Design review of a minibinder against FliW

The binder covered a largely hydrophobic surface of FliW, a flagellar assembly factor from Eubacteriales. Strands and short helices supplied leucine, isoleucine and valine side chains to this surface, and the loops around them carried several acidic residues.

Target sequence: MLTLKTRDYGTVEYEESDVLSFPDGLFGFTECKHFIPLCLEEGEDNSILLLQSIEMPEIAFVVINPFVLEPDYAPVLRHEELNYLQVSSENELSFYVICVLHEDYLDNTVNLKCPIILNPATRTGMQVILSDSPYEFRHRVGDFSALLENK

The 71-residue binder met the target through its second and third helices.

Starting design: GFEELIEELEENLEELKEKPKINIKDYAVYFIRIIRFIREAESMEEDEEGRKRFMGKLSSLIELVEEKFEQ

Predicted structure:
Amino acid sequence: MLTLKTRDYGTVEYEESDVLSFPDGLFGFTECKHFIPLCLEEGEDNSILLLQSIEMPEIAFVVINPFVLEPDYAPVLRHEELNYLQVSSENELSFYVICVLHEDYLDNTVNLKCPIILNPATRTGMQVILSDSPYEFRHRVGDFSALLENK
Amino acid sequence: GFEELIEELEENLEELKEKPKINIKDYAVYFIRIIRFIREAESMEEDEEGRKRFMGKLSSLIELVEEKFEQ
């Protein structure tokens, strides 16, 4: 049993086996190479997580399963990226996207262009840019639903 | 149908009313719950009156989440 005092989420307990390794860090945070995933909903799947940096306790990212927002999300990885993650296809991987949360709910954004990708078998991940995709770095959450588009 | 979805929304509203304020963790939880409510509502058959009631309750939940998070 290990503990980490976080800036915004209290003291968290974790096992060494919970640690996710990002050998190259995340974009803009190359020194943050180890994260603990914290489930934000009890008894639910991992649709929304906090990725808490071990190296920098003040750094954490809210991430969501992009397929919840966009069921047709179709990330295509380059051969080099599949090799880096030690898989033969995208269906062996878990995908998450960073959310930026604002006081105004409809202004919340997600980065569908730069998913955080995990190989669950190795607990190793990387962040990639889907350069040939139609996705953007900042998609307002209000833009994903007809029910919300009129607000 | 929308009646069941509205009941779930009302449960979330009552839960949230009991909290004096919410932190970023709580906000993220309501963020994903609201997305799920919207997705479920989009899959429902046409029911104009049910949809209007749903949208009213959804707007109330969004406003309360925003209010509780600011403070």
């Amino acid at each position: 049993m290990l503990t980490l005092k976080t800036r915004d989420y209290g003291t968290v307990e974790y096992e060494e086996s919970d640690v996710l390794s990002f050998p190259d860090g995340l974009f803009g945070f190359t020194e943050c190479k180890h994260f603990i995933p914290l489930c934000l909903e009890e008894g639910e799947d991992n649709s929304i997580l906090l990725l808490q940096s071990i190296e920098m306790p003040e750094i954490a990212f809210v991430v969501i399963n992009p397929f919840v927002l966009e069921p047709d999300y179709a990330p295509v990885l380059r051969h080099e990226e599949l090799n880096y993650l030690q898989v033969s296809s995208e269906n062996e991987l878990s995908f998450y996207v960073i959310c930026v949360l604002h006081e105004d709910y409809l202004d919340n954004t997600v980065n569908l262009k730069c998913p955080i990708i995990l190989n669950p078998a190795t607990r190793t991940g990387m962040q990639v840019i889907l350069s040939d995709s139609p996705y953007e770095f900042r998609h307002r959450v209000g833009d994903f639903s007809a029910l919300l588009e009129n607000k | 149908g929308f009646e069941e979805l509205i009941e779930e929304l009302e449960e979330n509203l009552e839960e949230l009313k009991e909290k004096p304020k919410i932190n970023i963790k709580d906000y993220a939880v309501y963020f994903i719950r609201i997305i799920r409510f919207i997705r479920e509502a989009e899959s429902m058959e046409e029911d104009e009156e049910g949809r209007k009631r749903f949208m009213g309750k959804l707007s109330s939940l969004i406003e309360l989440v925003e209010e509780k998070f600011e403070q």

All structures and changes in binding described here were computed, not measured. Each variant was built on the best design so far, and its edits were carried forward only if it ranked higher.

The first variant had serine in place of Glu42, a second-helix residue that hydrogen-bonded to the target's Ser145 and rested against its Leu147. The prediction suggested that this edit may render the binder less potent at binding than the starting design. The variant could not be placed on the target with confidence, but serine was plausibly too short to keep the glutamate's contacts.

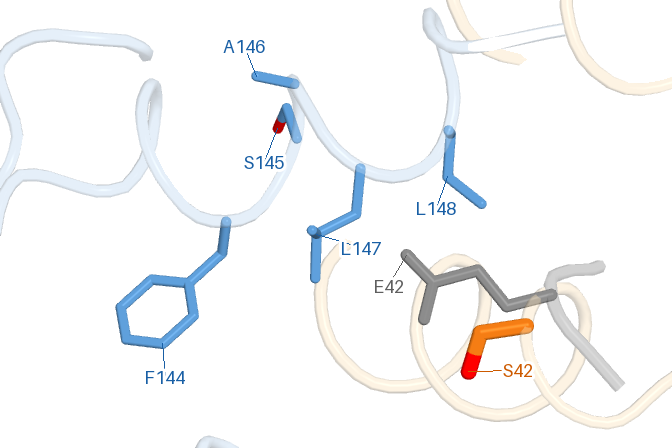
Serine (orange) in place of the binder's Glu42 (gray), with target residues including Ser145 and Leu147 in blue. The close-ups each come from a single predicted structure, whose polar contacts are dashed; some don't hold up in repeat predictions, and the text doesn't count them.

Serine in place of Ala28 altered a second-helix position that only grazed the target's Leu40, Ile48, Val62 and Leu101. Judged against the starting design, it conferred no clear change in predicted binding. Serine kept the same faint contacts, and its hydroxyl presumably had little to gain among nonpolar neighbors.

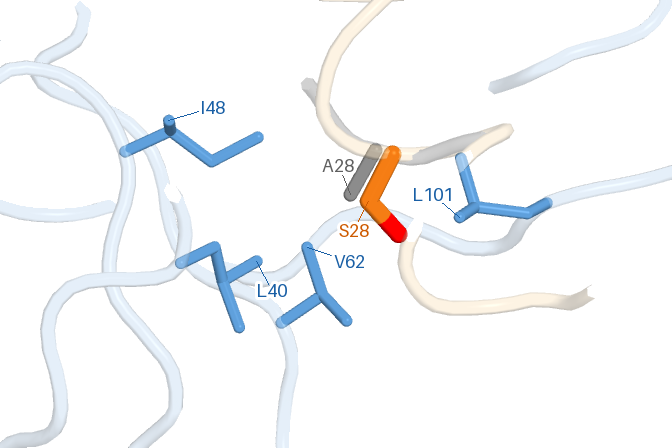
Serine in place of the binder's Ala28, with the target's Leu40, Ile48, Val62 and Leu101.

On the third helix, aspartate in place of Glu70 shortened a side chain that lay against the target's similarly charged Glu103. The computed consequence was roughly preserved binding. Aspartate lost that packing, and the binder's Ile35 lost contact with target Val141. The negative charge stayed near Glu103, so any repulsion probably remained.

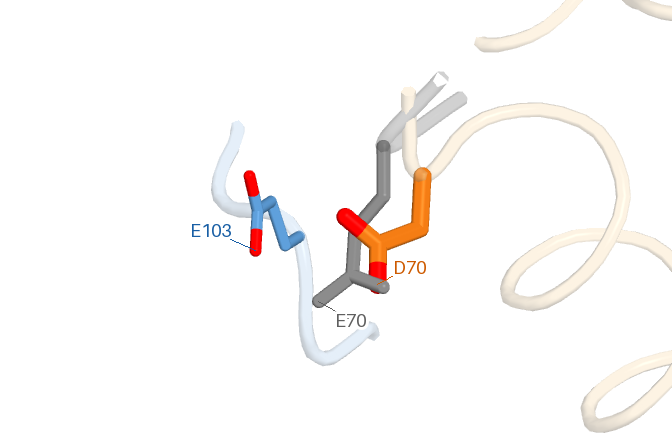
Aspartate in place of the binder's Glu70, with the target's Glu103.

The next variant carried two second-helix edits, leucine in place of Phe31 and glutamate in place of Arg39. Phe31 had nestled among the target's Cys99, Leu101, Tyr105, Asn108 and Val141, with a backbone hydrogen bond to Tyr105, while Arg39 had only brushed target Val68, Leu69 and Pro71. Per the model, binding moved far downward from the starting design, and no reliable complex emerged. Leucine may have underfilled the ring's pocket, but its effect could not be separated from that of the charge reversal.

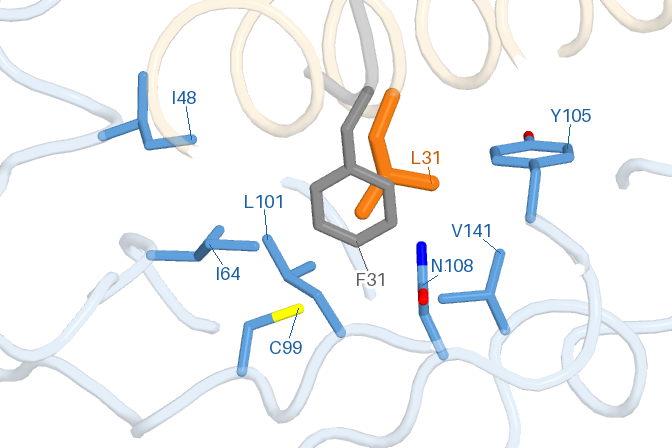
Leucine in place of the binder's Phe31, with target residues including Cys99, Leu101, Tyr105 and Val141.

Glutamate in place of Arg51 reversed a charge on the third helix, where the arginine had made only glancing contact with target Leu147. The prediction left the binder about as potent as the starting design. Glutamate settled against Leu147, apparently to little benefit, which suggested that this position tolerated either charge.

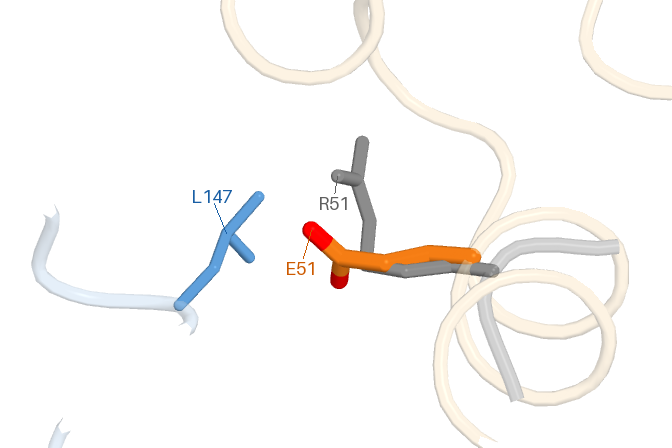
Glutamate in place of the binder's Arg51, with the target's Leu147.

Tryptophan in place of Arg39 changed only the residue that skimmed the target's Val68, Leu69 and Pro71. Judged against the starting design, it conferred greatly diminished binding in the model. No trustworthy arrangement of the two proteins was found, and the arginine's sparse contacts did not explain so large a loss.

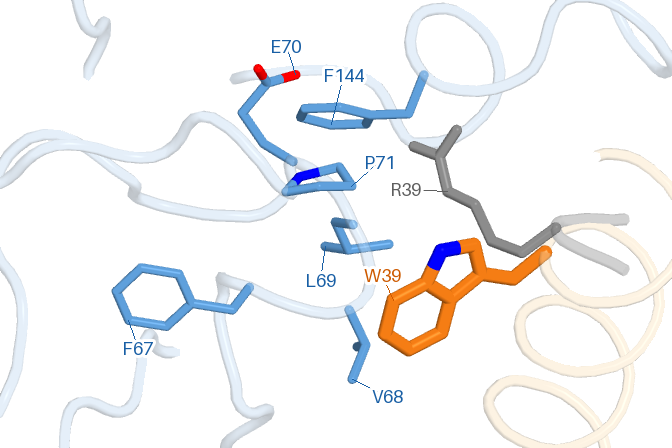
Tryptophan in place of the binder's Arg39, with target residues including Val68, Leu69, Pro71 and Phe144.

Phenylalanine in place of Tyr27 came together with leucine in place of Arg33, both on the second helix. Tyr27 had leaned on target Leu101 and hydrogen-bonded to the target's Asn108 and His102 backbone, and Arg33 had formed a salt bridge with target Glu41. The predicted consequence was much weaker binding than in the starting design, with the binder's placement uncertain. Neither new side chain could make those polar interactions, so either edit or both may have been responsible.

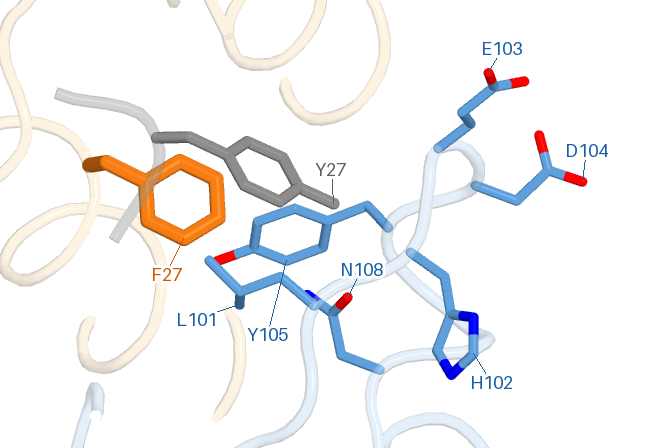
Phenylalanine in place of the binder's Tyr27, with target residues including Leu101, His102 and Asn108.

Isoleucine in place of Arg39 put a branched, nonpolar side chain where arginine had lightly touched the target's Val68, Leu69 and Pro71. Modelled binding moved downward relative to the starting design. There was no dependable structure to inspect, but matching the hydrophobic neighbors seemed a poor substitute for the arginine's reach or charge.

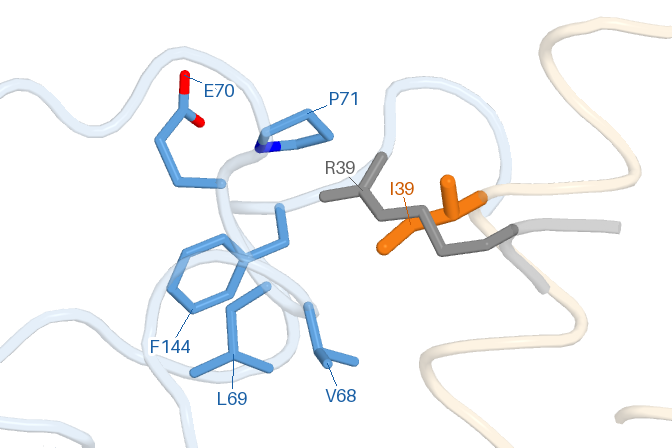
Isoleucine in place of the binder's Arg39, with target residues including Val68, Leu69 and Pro71.

Glutamine in place of Arg39, beside the same target patch, was paired with alanine in place of Ile62, a third-helix residue that rested on target Tyr105. By prediction, the pair may render the binder far less potent than the starting design. The complex could not be modelled confidently. Loss of the positive charge and loss of packing against Tyr105 were both possible causes.

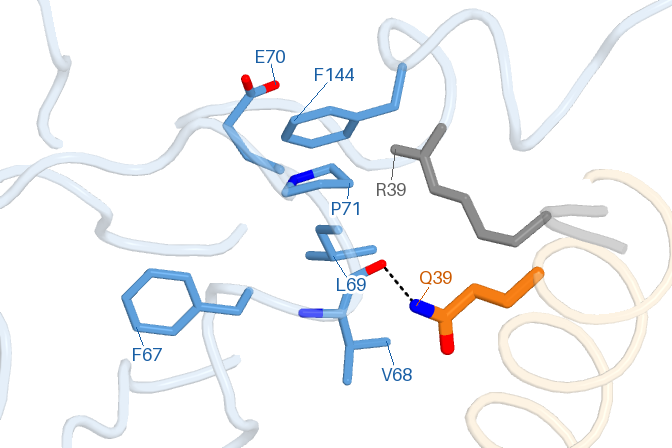
Glutamine in place of the binder's Arg39, with target residues including Val68, Leu69 and Phe144.

At the beginning of the second helix, one variant had tyrosine in place of Ile24 and alanine in place of Lys25. Ile24 had contacted the target's Tyr9 and Leu101, and Lys25 its Tyr9 and Leu40. Judged against the starting design, the edits conferred greatly improved predicted binding, and this became the best design so far. Tyr24 lay against target Val62 and Leu101 and hydrogen-bonded to the Leu101 backbone, while Ala25 kept the lysine's partners. The binder's Ala28 now pressed on target Val62, and its Ile32 traded target Ser47 for Ile64. The helix may have seated more snugly on the target's strands, although neither edit was tested alone.

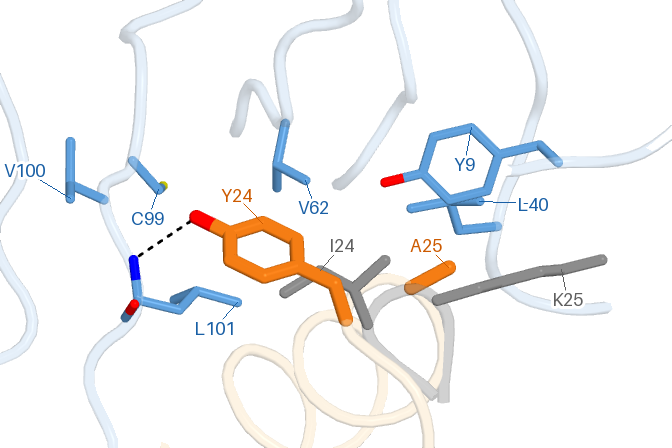
Tyrosine in place of the binder's Ile24 and alanine in place of its Lys25, with target residues including Tyr9, Leu40, Val62 and Leu101.

With those edits carried forward, serine in place of Tyr27 removed a side chain that touched target Leu101 and His102 and hydrogen-bonded to the target's Asn108 and His102 backbone. The computed consequence was weakened binding. Serine scarcely reached target Leu101 and Tyr105, and the binder's Arg36 lost its salt bridge to target Glu41. A hydroxyl probably needed the ring's length and packing to be useful here.

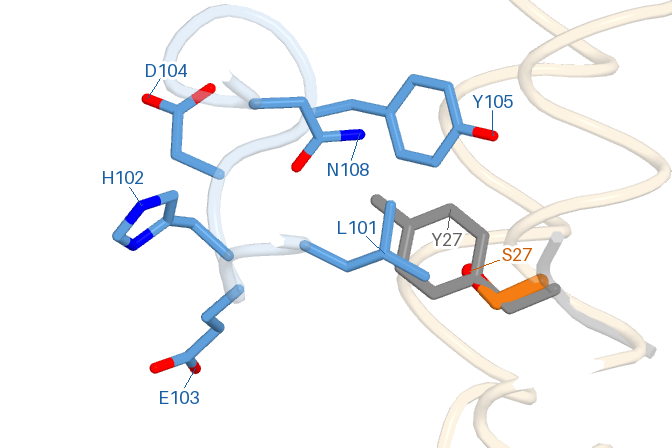
Serine in place of the binder's Tyr27, with target residues including Leu101, His102, Tyr105 and Asn108.

Tryptophan in place of Phe31 was combined with lysine in place of Ile34. In the best design so far, Phe31 sat among the target's Leu101, Tyr105, Asn108 and Val141, and Ile34, a helical turn away, also touched Tyr105. Per the model, binding moved downward. Tryptophan added target Ile64 and Cys99 to the ring's contacts, and lysine stayed on Tyr105. The binder's Tyr27 gained contacts with target Glu103 and Tyr105 but lost its hydrogen bond to Asn108, while binder Ala28 and Ile32 came away from target Val62 and Ile48, respectively. The larger ring may have displaced its neighbors, though this variant alone could not assign the loss.

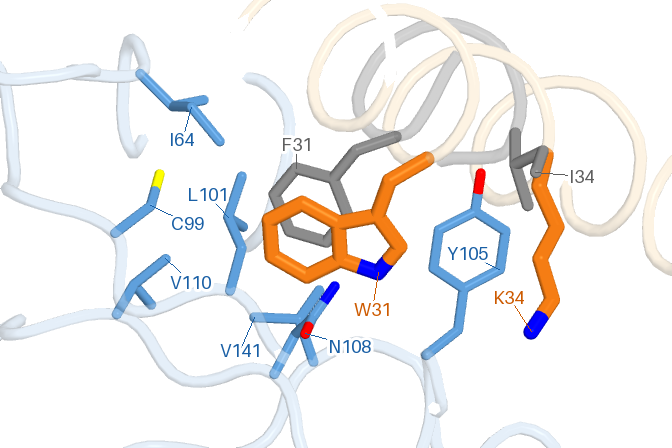
Tryptophan in place of the binder's Phe31 and lysine in place of its Ile34, with target residues including Ile64, Cys99, Leu101 and Tyr105.

Arginine in place of Glu70 reversed a charge near the end of the third helix, where the glutamate no longer had any consistent target contact. The model indicated that the edit may render the binder more potent, and the variant became the best design so far. Arginine lay along target Glu103 and formed a salt bridge with target Asp104. Since aspartate had earlier made little difference, a long, positive side chain facing this acidic loop was the likely advantage.

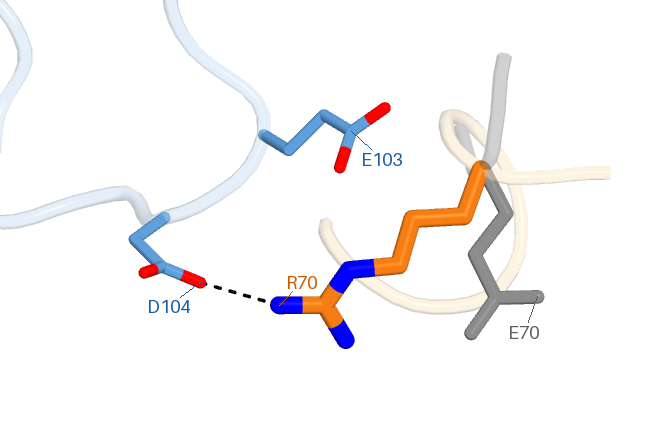
Arginine in place of the binder's Glu70, with the target's Glu103 and Asp104.

Histidine in place of Asn23, a loop residue without a lasting target contact, accompanied valine in place of Arg39. By this stage, Arg39 hydrogen-bonded to the backbone of target Leu69 and Phe144. Judged against the best design so far, the pair conferred sharply diminished binding in the prediction. His23 remained unengaged, Val39 only grazed target Val68, and the binder's Ala25 lost target Leu40. The edits were not separated, but loss of the arginine's hydrogen bonds would fit the other variants at position 39.

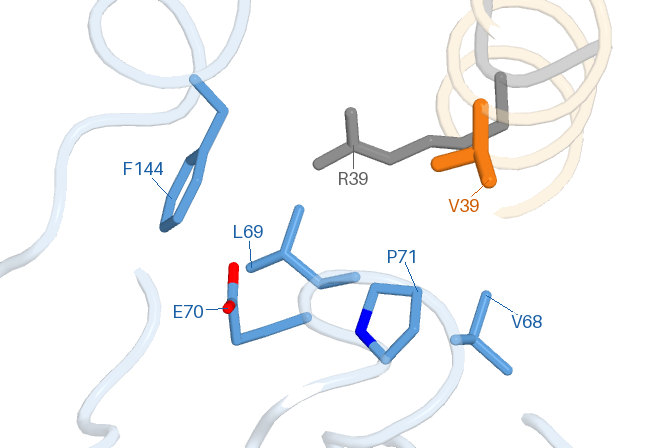
Valine in place of the binder's Arg39, with target residues including Val68, Leu69 and Phe144.

Another variant had methionine in place of Ile34 and asparagine in place of Ile35. The former isoleucine had rested on target Tyr105, and the latter on target Val68, Leu69 and Val141. The predicted consequence was weaker binding than in the best design so far. Methionine kept its contact with Tyr105. Asparagine hydrogen-bonded to that tyrosine and retained Leu69 but lost both valines, and the binder's Phe31 lost target Cys99. An amide was probably costly to bury in this hydrophobic patch, though methionine may have contributed.

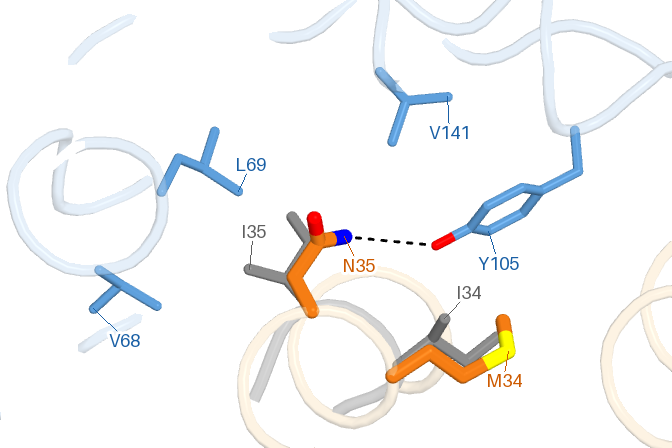
Asparagine in place of the binder's Ile35 and methionine in place of its Ile34, with the target's Val68, Leu69, Tyr105 and Val141.

Lysine in place of Ile34, the neighbor of target Tyr105, then appeared as a single edit. Computed binding moved neither clearly up nor down, so isoleucine stayed. Lysine touched the target's Tyr105 and Leu148 and hydrogen-bonded to its backbone at Leu148 and Asn150. Other contacts came and went, and losses such as binder Phe31 from target Cys99 and binder Met55 from target Leu147 may have offset the gains. This made tryptophan the likelier cause of the earlier loss when the two were paired, although the surrounding design had since changed.

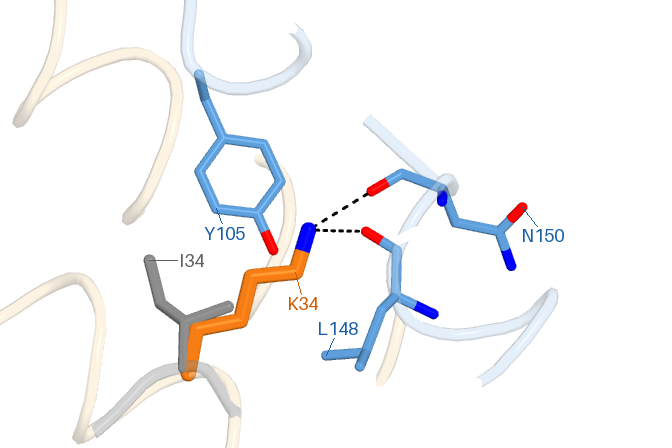
Lysine in place of the binder's Ile34, with the target's Tyr105, Leu148 and Asn150.

Lysine in place of Met55 changed a third-helix residue that lay against target Leu147. By prediction, this edit may render the binder more potent than the best design so far, and it was kept. Lysine still touched Leu147, now joined by the binder's Arg51, and binder Tyr27 gained target Tyr105. However, binder Glu42 left Leu147, and binder Arg39 lost its hydrogen bond to target Phe144. These mixed changes did not clearly explain the gain.

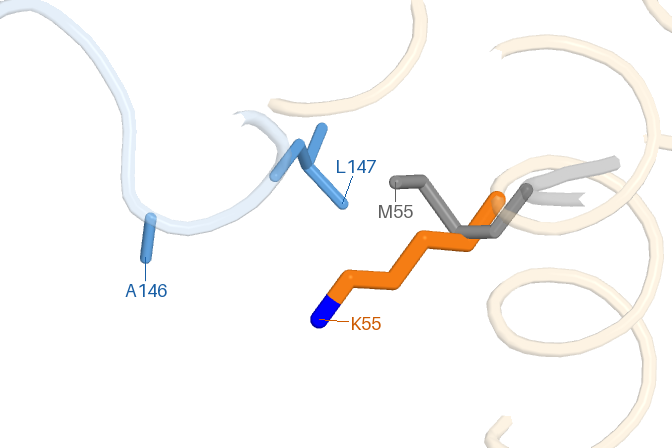
Lysine in place of the binder's Met55, with the target's Ala146 and Leu147.

The best design overall carried tyrosine in place of Ile24, alanine in place of Lys25, lysine in place of Met55 and arginine in place of Glu70. It was predicted to bind far better than the starting design, with a confidently modelled interface.

Final design: GFEELIEELEENLEELKEKPKINYADYAVYFIRIIRFIREAESMEEDEEGRKRFKGKLSSLIELVEEKFRQ

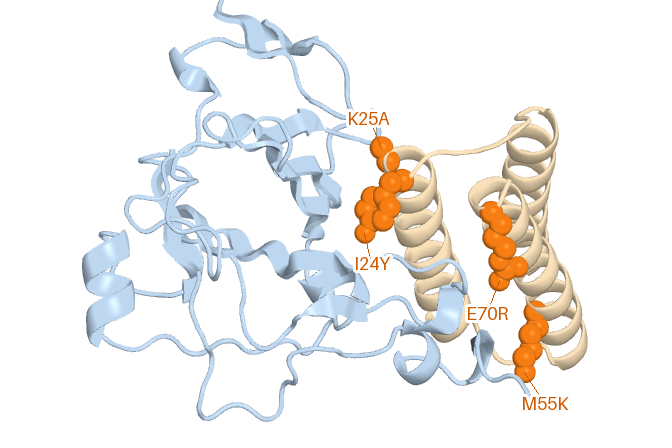
The final complex, with FliW in pale blue, the binder in pale orange and the side chains that differ from the starting design as orange spheres.

The predictions favored a second helix with a hydrophobic center, where Phe31, Ile32 and Ile35 covered the target's nonpolar surface, flanked by long polar side chains. Tyrosines at binder positions 24 and 27 combined packing with hydrogen bonds to the target backbone, the former favored together with alanine at 25. The binder's Arg33 and Arg36 paired with the target's acidic loop at Glu41 and Asp45, and its Glu42 reached target Ser145. On the third helix, Ile62 rested on target Tyr105, and the predictions preferred lysine at 55 beside target Leu147 and arginine at 70 beside target Glu103 and Asp104.

Serine at binder position 28, lysine at 34 and glutamate at 51 were tolerated without predicted benefit. The predictions disfavored shortening the binder's Tyr27 or Glu42 to serine and, on the less direct evidence of paired edits, resizing Phe31 or making Ile35 polar. Their most consistent warning was against replacing the binder's Arg39, because every variant without it ranked lower, however faint its contacts had first appeared.